The surface we set out to cover on thioredoxin was made mostly of loops: a tryptophan beside an active-site cysteine, a patch of prolines and isoleucines with backbone open to hydrogen bonding, and an aspartate to one side.

Our target had this sequence: MASEKVLQLTDAEFDNAVQSDQPTLVDFWAPWCGPCKAIGPVIEDLAEEYEGKVAIAKMNVDDNPATPGKFGIRAIPTIILFKKGEVVDQVTGSVGKAQLVEMLGKVC

We began with this 73-residue minibinder: SDDLREMRRLKKEVKKSGFDPESEAFKKMKRYMKEKAGIDPDDLGFDGDDDDMYEYYASTIYYLFKRLMRAAQ

The two are predicted to dock like this:
Amino acid sequence: MASEKVLQLTDAEFDNAVQSDQPTLVDFWAPWCGPCKAIGPVIEDLAEEYEGKVAIAKMNVDDNPATPGKFGIRAIPTIILFKKGEVVDQVTGSVGKAQLVEMLGKVC
Amino acid sequence: SDDLREMRRLKKEVKKSGFDPESEAFKKMKRYMKEKAGIDPDDLGFDGDDDDMYEYYASTIYYLFKRLMRAAQ
């Protein structure tokens, strides 16, 4: 079960979440995706470490197809960093904690 | 339709195989995407020799196939 500090976003909640003053990192994943699940612990670590600085969120692309379509996501896992509703950075594929920390450094 | 029935069958078989890209089910799914939707999975830029890339490749192909199925419904 994901940490209480990791936001579980839906298509309905997405725009409000990424348009807030706090930057938001969104992990696009699916329960059947092995590599997506492998980064879960890293996402949980980041949610705790960046509490109050960056909102750390996940979006299940099986249950929420509209947002992945809007951003043209062709591969999972895909992680997108938002600031005031705009994409700041994006990574896809095999992603480790060091890469995500470097990415988060762009907004804090 | 016959297309949706075949797509559902392929999805079920690929998941049952453990997302093995060398399985016949997975190969059929890739061919179906190329022939029916014009999406060539090999154009996605994956190197199939890496274990991490292997799982990423399989997950991505399966994701795209599921999106194709949604559009067909």

Nobody measured binding here; every structure and outcome came from a computational prediction. The binder's third helix made nearly all the initial contacts, from Glu55 against the target's Pro35 to Arg70 against its Asp62 and Pro65. In each round a script mutated the best binder so far, which I'll call the reference.

Round one changed Phe19 to Trp, Glu55 to Asp, Tyr56 to Met and Arg70 to Lys. The predicted grip on the target loosened. The old side chains had touched target residues across the site, with Tyr56 lying on Ala75, Ile76, Pro77 and Gly93. The variant could not be placed reliably, and no single mutation could be blamed.

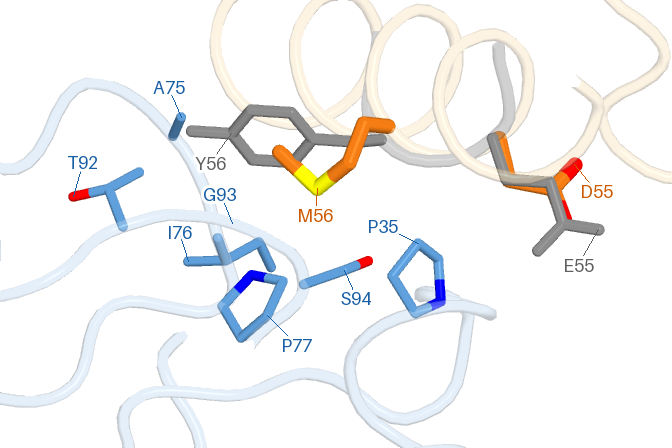
Tyr56 to Met and Glu55 to Asp near the target's Pro35, Pro77 and Gly93, with old side chains gray, new ones orange and target residues blue. Here and below, any dashes link polar atoms that lie close in one sampled model; the text counts only contacts that most of the models share.

Round two changed only Glu55 to Arg, and the computed result was a loss in affinity. Glutamate had rested against the target's Pro35, whereas arginine left the binder's position uncertain. A long, positive side chain may have been a poor neighbor for that proline.

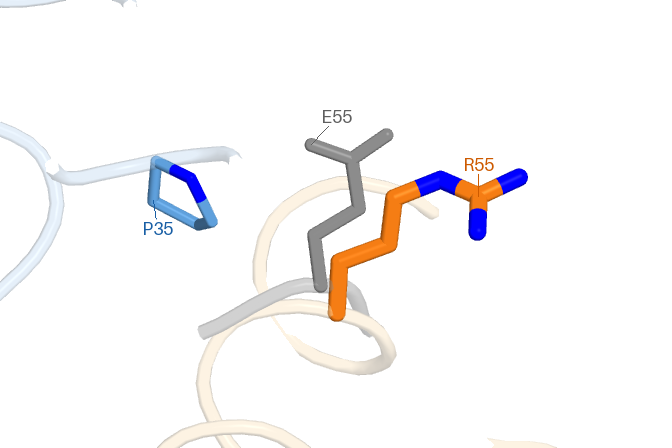
Glu55 to Arg beside the target's Pro35.

In round three, with Ser59 to Ala and Thr60 to Ser, the modelled interaction was strengthened. Ser59 had sat against the target's Cys33, and alanine only grazed that area. Ser60 kept threonine's contact with the target's Ala75 and added a hydrogen bond to the backbone of its Ile76. Trimming both side chains perhaps let the helix settle against that loop. This became the reference.

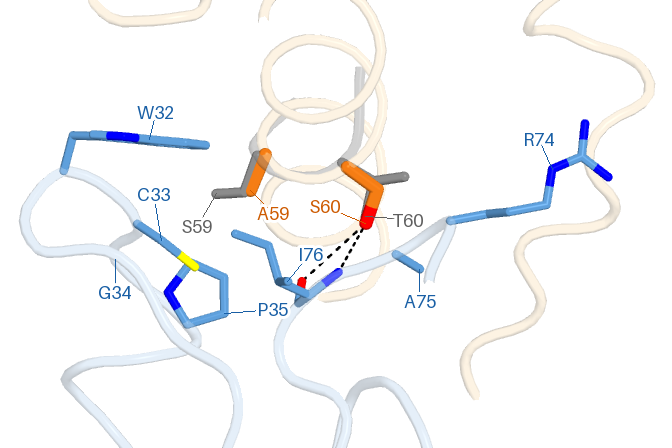
Ser59 to Ala and Thr60 to Ser, with the target's Cys33, Ala75 and Ile76.

With Tyr56 to Val in round four, the binder's predicted hold tightened. In the reference, tyrosine had touched the target's Pro77 and Gly93 and hydrogen-bonded to the glycine's backbone. Valine gave up that bond and nestled against the target's Pro35 and Gly93, suggesting that a compact, nonpolar fit mattered more here. Val56 was carried forward.

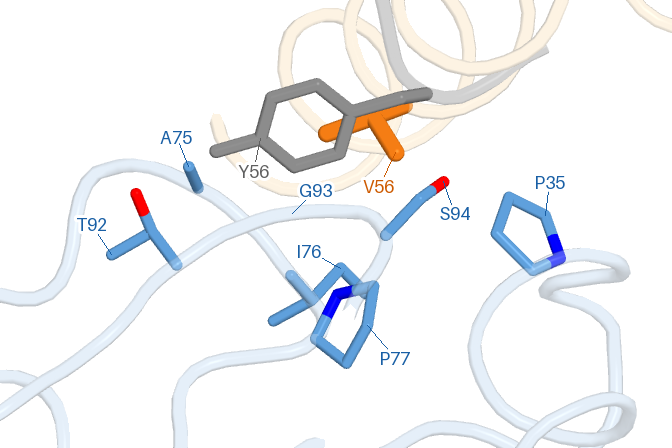
Tyr56 to Val among the target's Pro35, Pro77 and Gly93.

Round five combined Met33 to Leu, Glu55 to Ala, Tyr63 to Phe and Arg67 to Gln. The modelled grip grew firmer. Leu33 had no lasting contact, and Ala55 stayed on the target's Pro35. Phe63, lacking a hydroxyl, lost the hydrogen bond to the target's Ile73 backbone but remained among hydrophobic residues. Gln67 bonded to the backbone of the target's Pro65, where arginine had lately just brushed its Gly69. Elsewhere, the binder's Arg70 gained a salt bridge to the target's Asp62, while Lys66 left the target's Trp32. All four mutations were kept, their contributions unresolved.

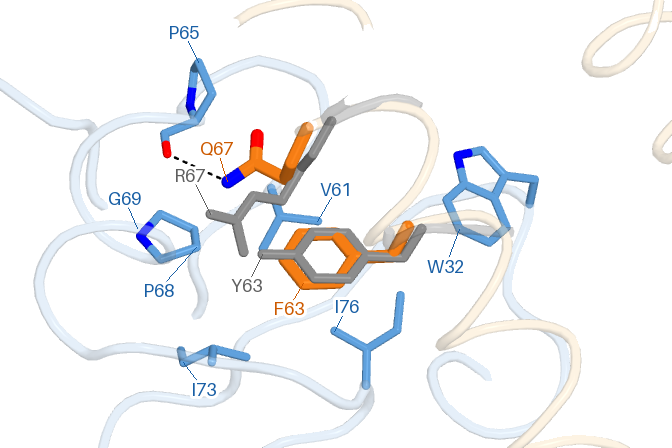
Tyr63 to Phe and Arg67 to Gln, with the target's Trp32, Pro65 and Ile73.

Round six, Leu44 to Ile with Phe63 to Gln, brought a large predicted loss in affinity. Leu44 had leaned on the target's Arg74, and Phe63 on its Trp32, Val61, Pro68, Ile73 and Ile76. No dependable arrangement emerged for the variant. A polar amide probably suited that greasy pocket badly, though the loop mutation may have contributed.

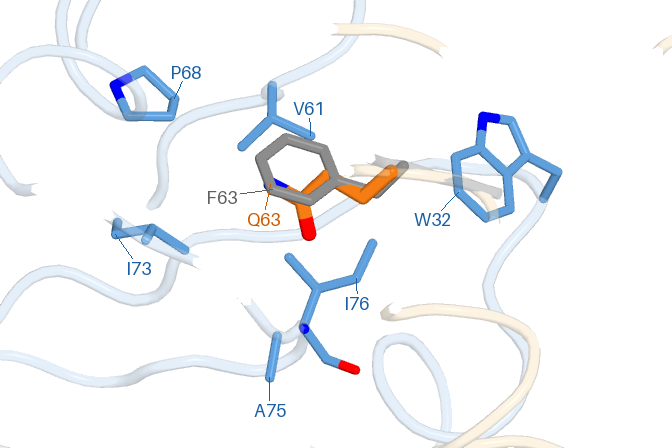
Phe63 to Gln, laid onto the reference's pose, near the target's Trp32, Val61 and Ile76.

In round seven, with Phe19 to Met and Gln67 to Phe, the computed interaction was greatly weakened. Methionine still touched the target's Trp32. Phe67 lay against the target's Gly69 and lost the bond to its Pro65 backbone, and the binder's Arg70 lost its salt bridge. Those missing polar links offered a plausible explanation.

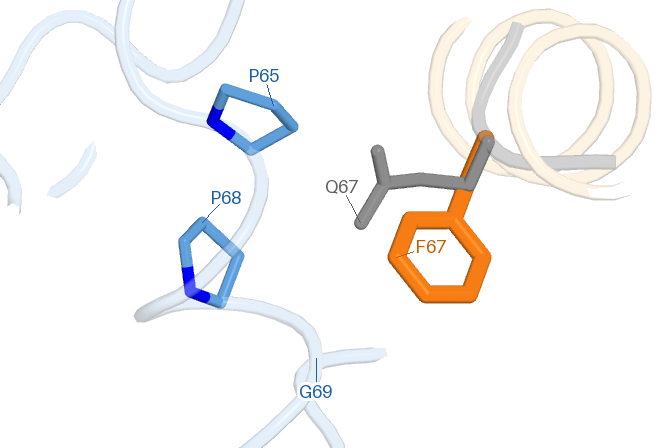
Gln67 to Phe beside the target's Pro65, Pro68 and Gly69.

With Lys66 to Arg and Arg70 to Ala in round eight, the expected hold loosened. Arg66 preserved lysine's salt bridge to the target's Asp62. Ala70 still touched the target's Pro65, but offered that aspartate neither a salt bridge nor a backbone hydrogen bond, which was probably the cost.

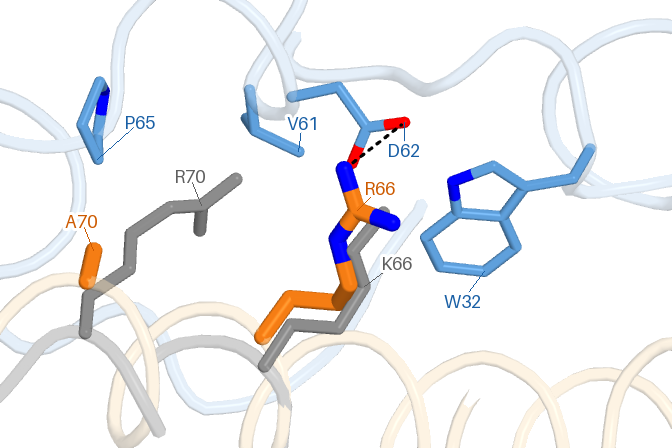
Arg70 to Ala and Lys66 to Arg near the target's Asp62 and Pro65.

Round nine took Val56 to Thr and Tyr62 to Arg, and the predicted grip slackened sharply. Threonine, shaped like valine but polar, only skimmed the target's Pro35, Gly93 and their neighbors. Arg62 stayed on the target's Trp32, which the binder's Lys66 joined and its Phe19 left. Both mutations added polarity against a largely nonpolar surface, and either could have hurt.

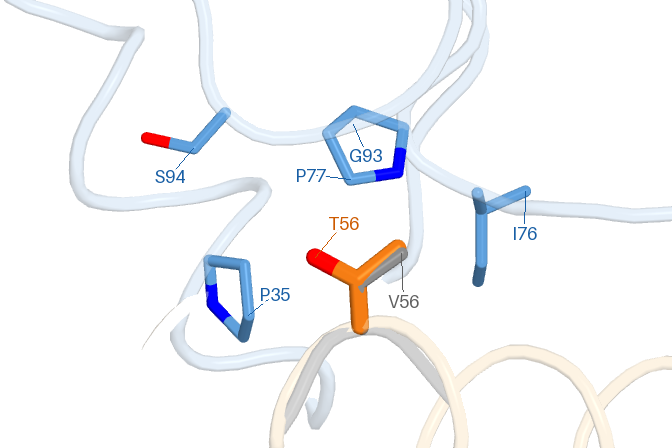
Val56 to Thr among the target's Pro35, Pro77 and Gly93.

Round ten tried Ala59 to Leu, Ser60 to Tyr, Tyr62 to Met and Phe63 to Met. Computed affinity fell steeply, and the binder found no convincing position. Ala59 had by now settled on the target's Cys33, and Ser60 on its Ala75, so bulkier replacements may not have fitted. Two aromatic partners of the target's Trp32 disappeared as well.

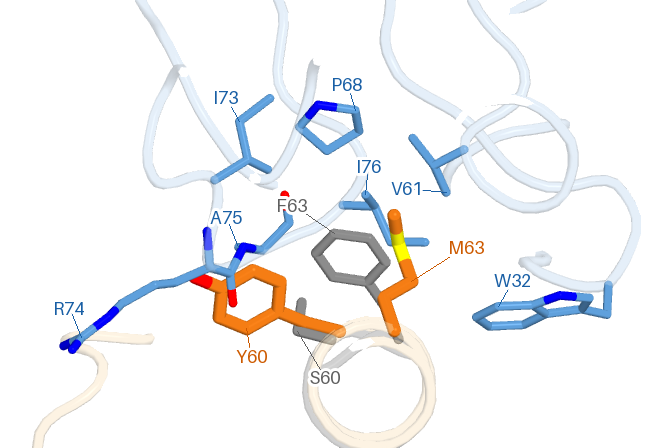
Phe63 to Met and Ser60 to Tyr, laid onto the reference's pose, with the target's Trp32, Ala75 and Ile76.

In round eleven, with Phe63 to Tyr, the modelled interaction was essentially preserved. The ring kept its neighbors, added the target's Arg74 and regained the hydrogen bond to its Ile73 backbone. That bond perhaps just repaid the cost of taking a hydroxyl out of water. The reference kept phenylalanine.

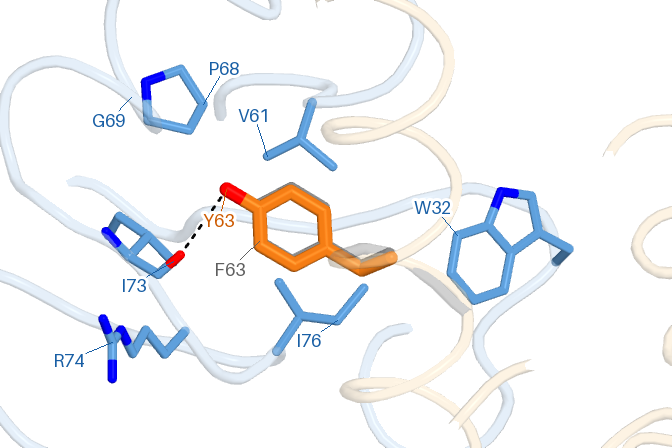
Phe63 to Tyr among the target's Trp32, Ile73 and Arg74.

With Val14 to Gly and Asp47 to Asn in round twelve, the predicted hold tightened. Neither position, one in the first helix and one in a loop, touched the target consistently before or after. The binder's Ile39 did gain contact with the target's Arg74, and Phe46 with the target's Thr92, so the effect may have been indirect. Both mutations entered the reference.

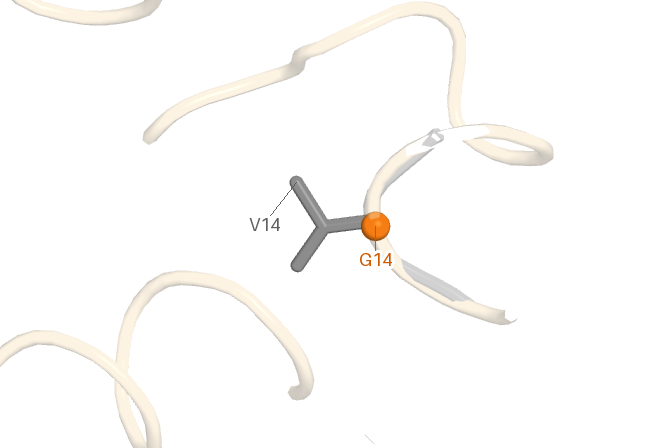
Val14 to Gly, with no target residue near enough to draw.

Round thirteen changed Phe63 to Ile and Lys66 to His. The modelled grip loosened markedly. Isoleucine touched the target's Trp32, Ala75 and Ile76, but no longer its Val61, Pro68, Ile73 or Arg74. Histidine traded the salt bridge with the target's Asp62 for contact with its Pro65. The binder's Ser60 and Gln67 found new backbone partners, as though the helix had shifted over a poorly filled pocket.

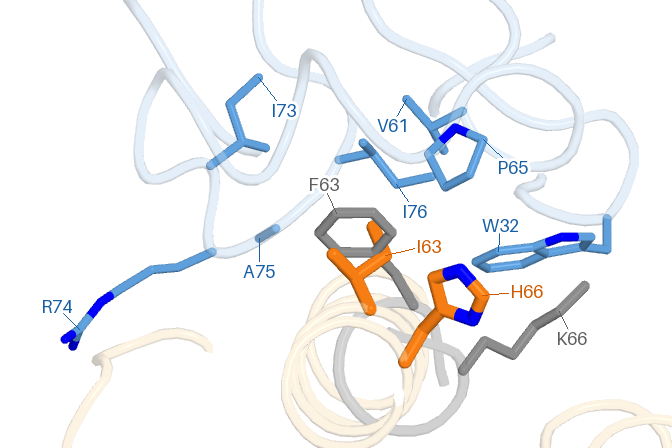
Phe63 to Ile and Lys66 to His, with the target's Trp32, Pro65 and Ile76.

Round fourteen combined Phe46 to Leu, Asn47 to Asp, Phe65 to Met and Gln67 to Arg, for a heavy loss in predicted affinity. Phe46 had covered the target's Ala75, Thr92 and Gly93, and Gln67 had bonded to its Pro65 backbone; the other two had made no persistent contact. Without a trustworthy model of this complex, the cause stayed open.

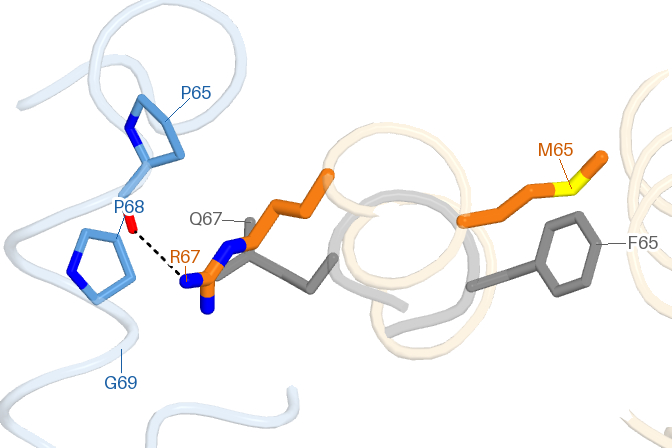
Gln67 to Arg and Phe65 to Met, with the target's Pro65, Pro68 and Gly69.

In round fifteen, with Phe19 to Met, Phe46 to Leu, Val56 to Thr and Phe63 to Ile, the computed interaction was severely weakened. The new contacts could not be established. Three aromatic rings that had lain against the target were gone and the valine had turned polar, so hydrophobic packing probably suffered in several places.

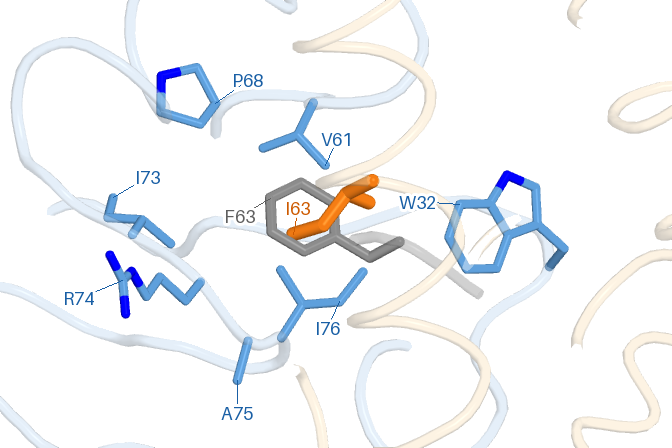
Phe63 to Ile among the target's Trp32, Val61 and Ile76.

With Phe19 to Tyr, Gly48 to Leu, Asp50 to Asn and Phe63 to Tyr in round sixteen, the expected hold tightened. Tyr19 stayed on the target's Trp32 and Tyr63 bonded to its Ile73 backbone, while the binder's Phe46 left the target's Thr92. Loop positions 48 and 50 still made no regular contact. Since Tyr63 alone had earlier been about neutral, the contacts did not really explain the gain. All four mutations went forward.

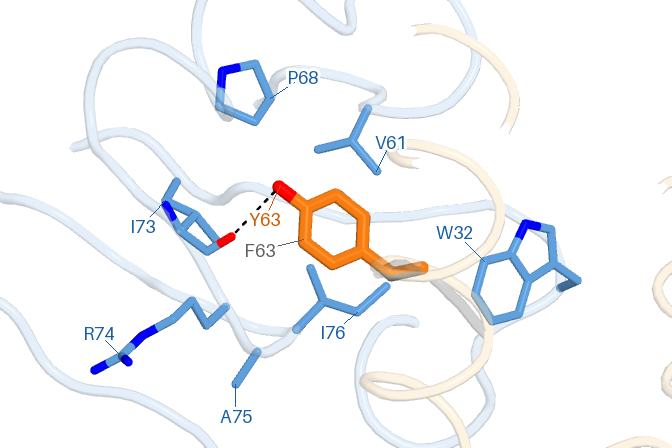
Phe63 to Tyr, with the target's Trp32, Pro68 and Ile73.

Round seventeen changed Tyr63 to Met, and the predicted grip loosened. Methionine reached much of the same pocket and the target's Ala75, but lost its Pro68 and the bond to its Ile73. Farther along the binder, Gln67 lost its hydrogen bond and Arg70 its salt bridge. A rigid ring may have steadied that end of the helix better than a flexible chain.

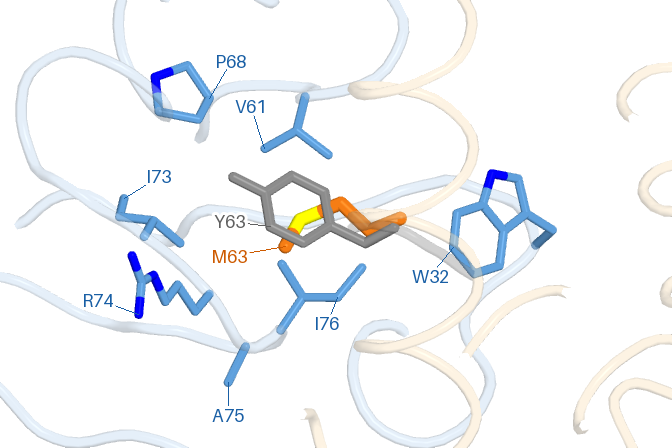
Tyr63 to Met among the target's Trp32, Pro68, Ile73 and Ala75.

The best design was therefore the one from round sixteen, predicted to bind far better than the start, with a confidently modelled interface. Its sequence was: SDDLREMRRLKKEGKKSGYDPESEAFKKMKRYLKEKAGIDPDDLGFNLDNDDMYAVYAASIYYLFKQLMRAAQ

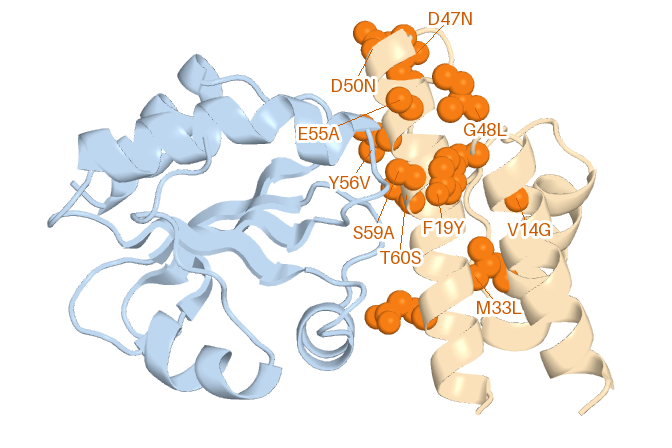
The whole final complex, with the target pale blue, the binder pale orange and side chains that differ from the start as orange spheres.

So what did thioredoxin want from a binder? The predictions favored a helix with an aromatic ring at position 63, phenylalanine or tyrosine, in the pocket lined by the target's Trp32, Val61, Pro68, Ile73 and Ile76. Aromatics at binder positions 19 and 62 also met that tryptophan, while Leu44, Phe46 and Leu64 covered the target's Arg74 and Ala75.

Toward the target's Cys33 and Pro35, they favored small binder residues: valine at 56, alanines at 55 and 59, and a backbone-bonding serine at 60, although only the valine was tested alone. At the other end they favored glutamine at 67 for the target's Pro65 backbone, and positive side chains at 66 and 70 for its Asp62.

The things to avoid, by these predictions, were arginine at 55 and a nonaromatic residue at 63. Less certainly, because those mutations came in groups, they also argued against polarity at 56, bulk at 59 and 60, removing the rings at 19, 46 and 62, and giving up the polar links at 66, 67 and 70.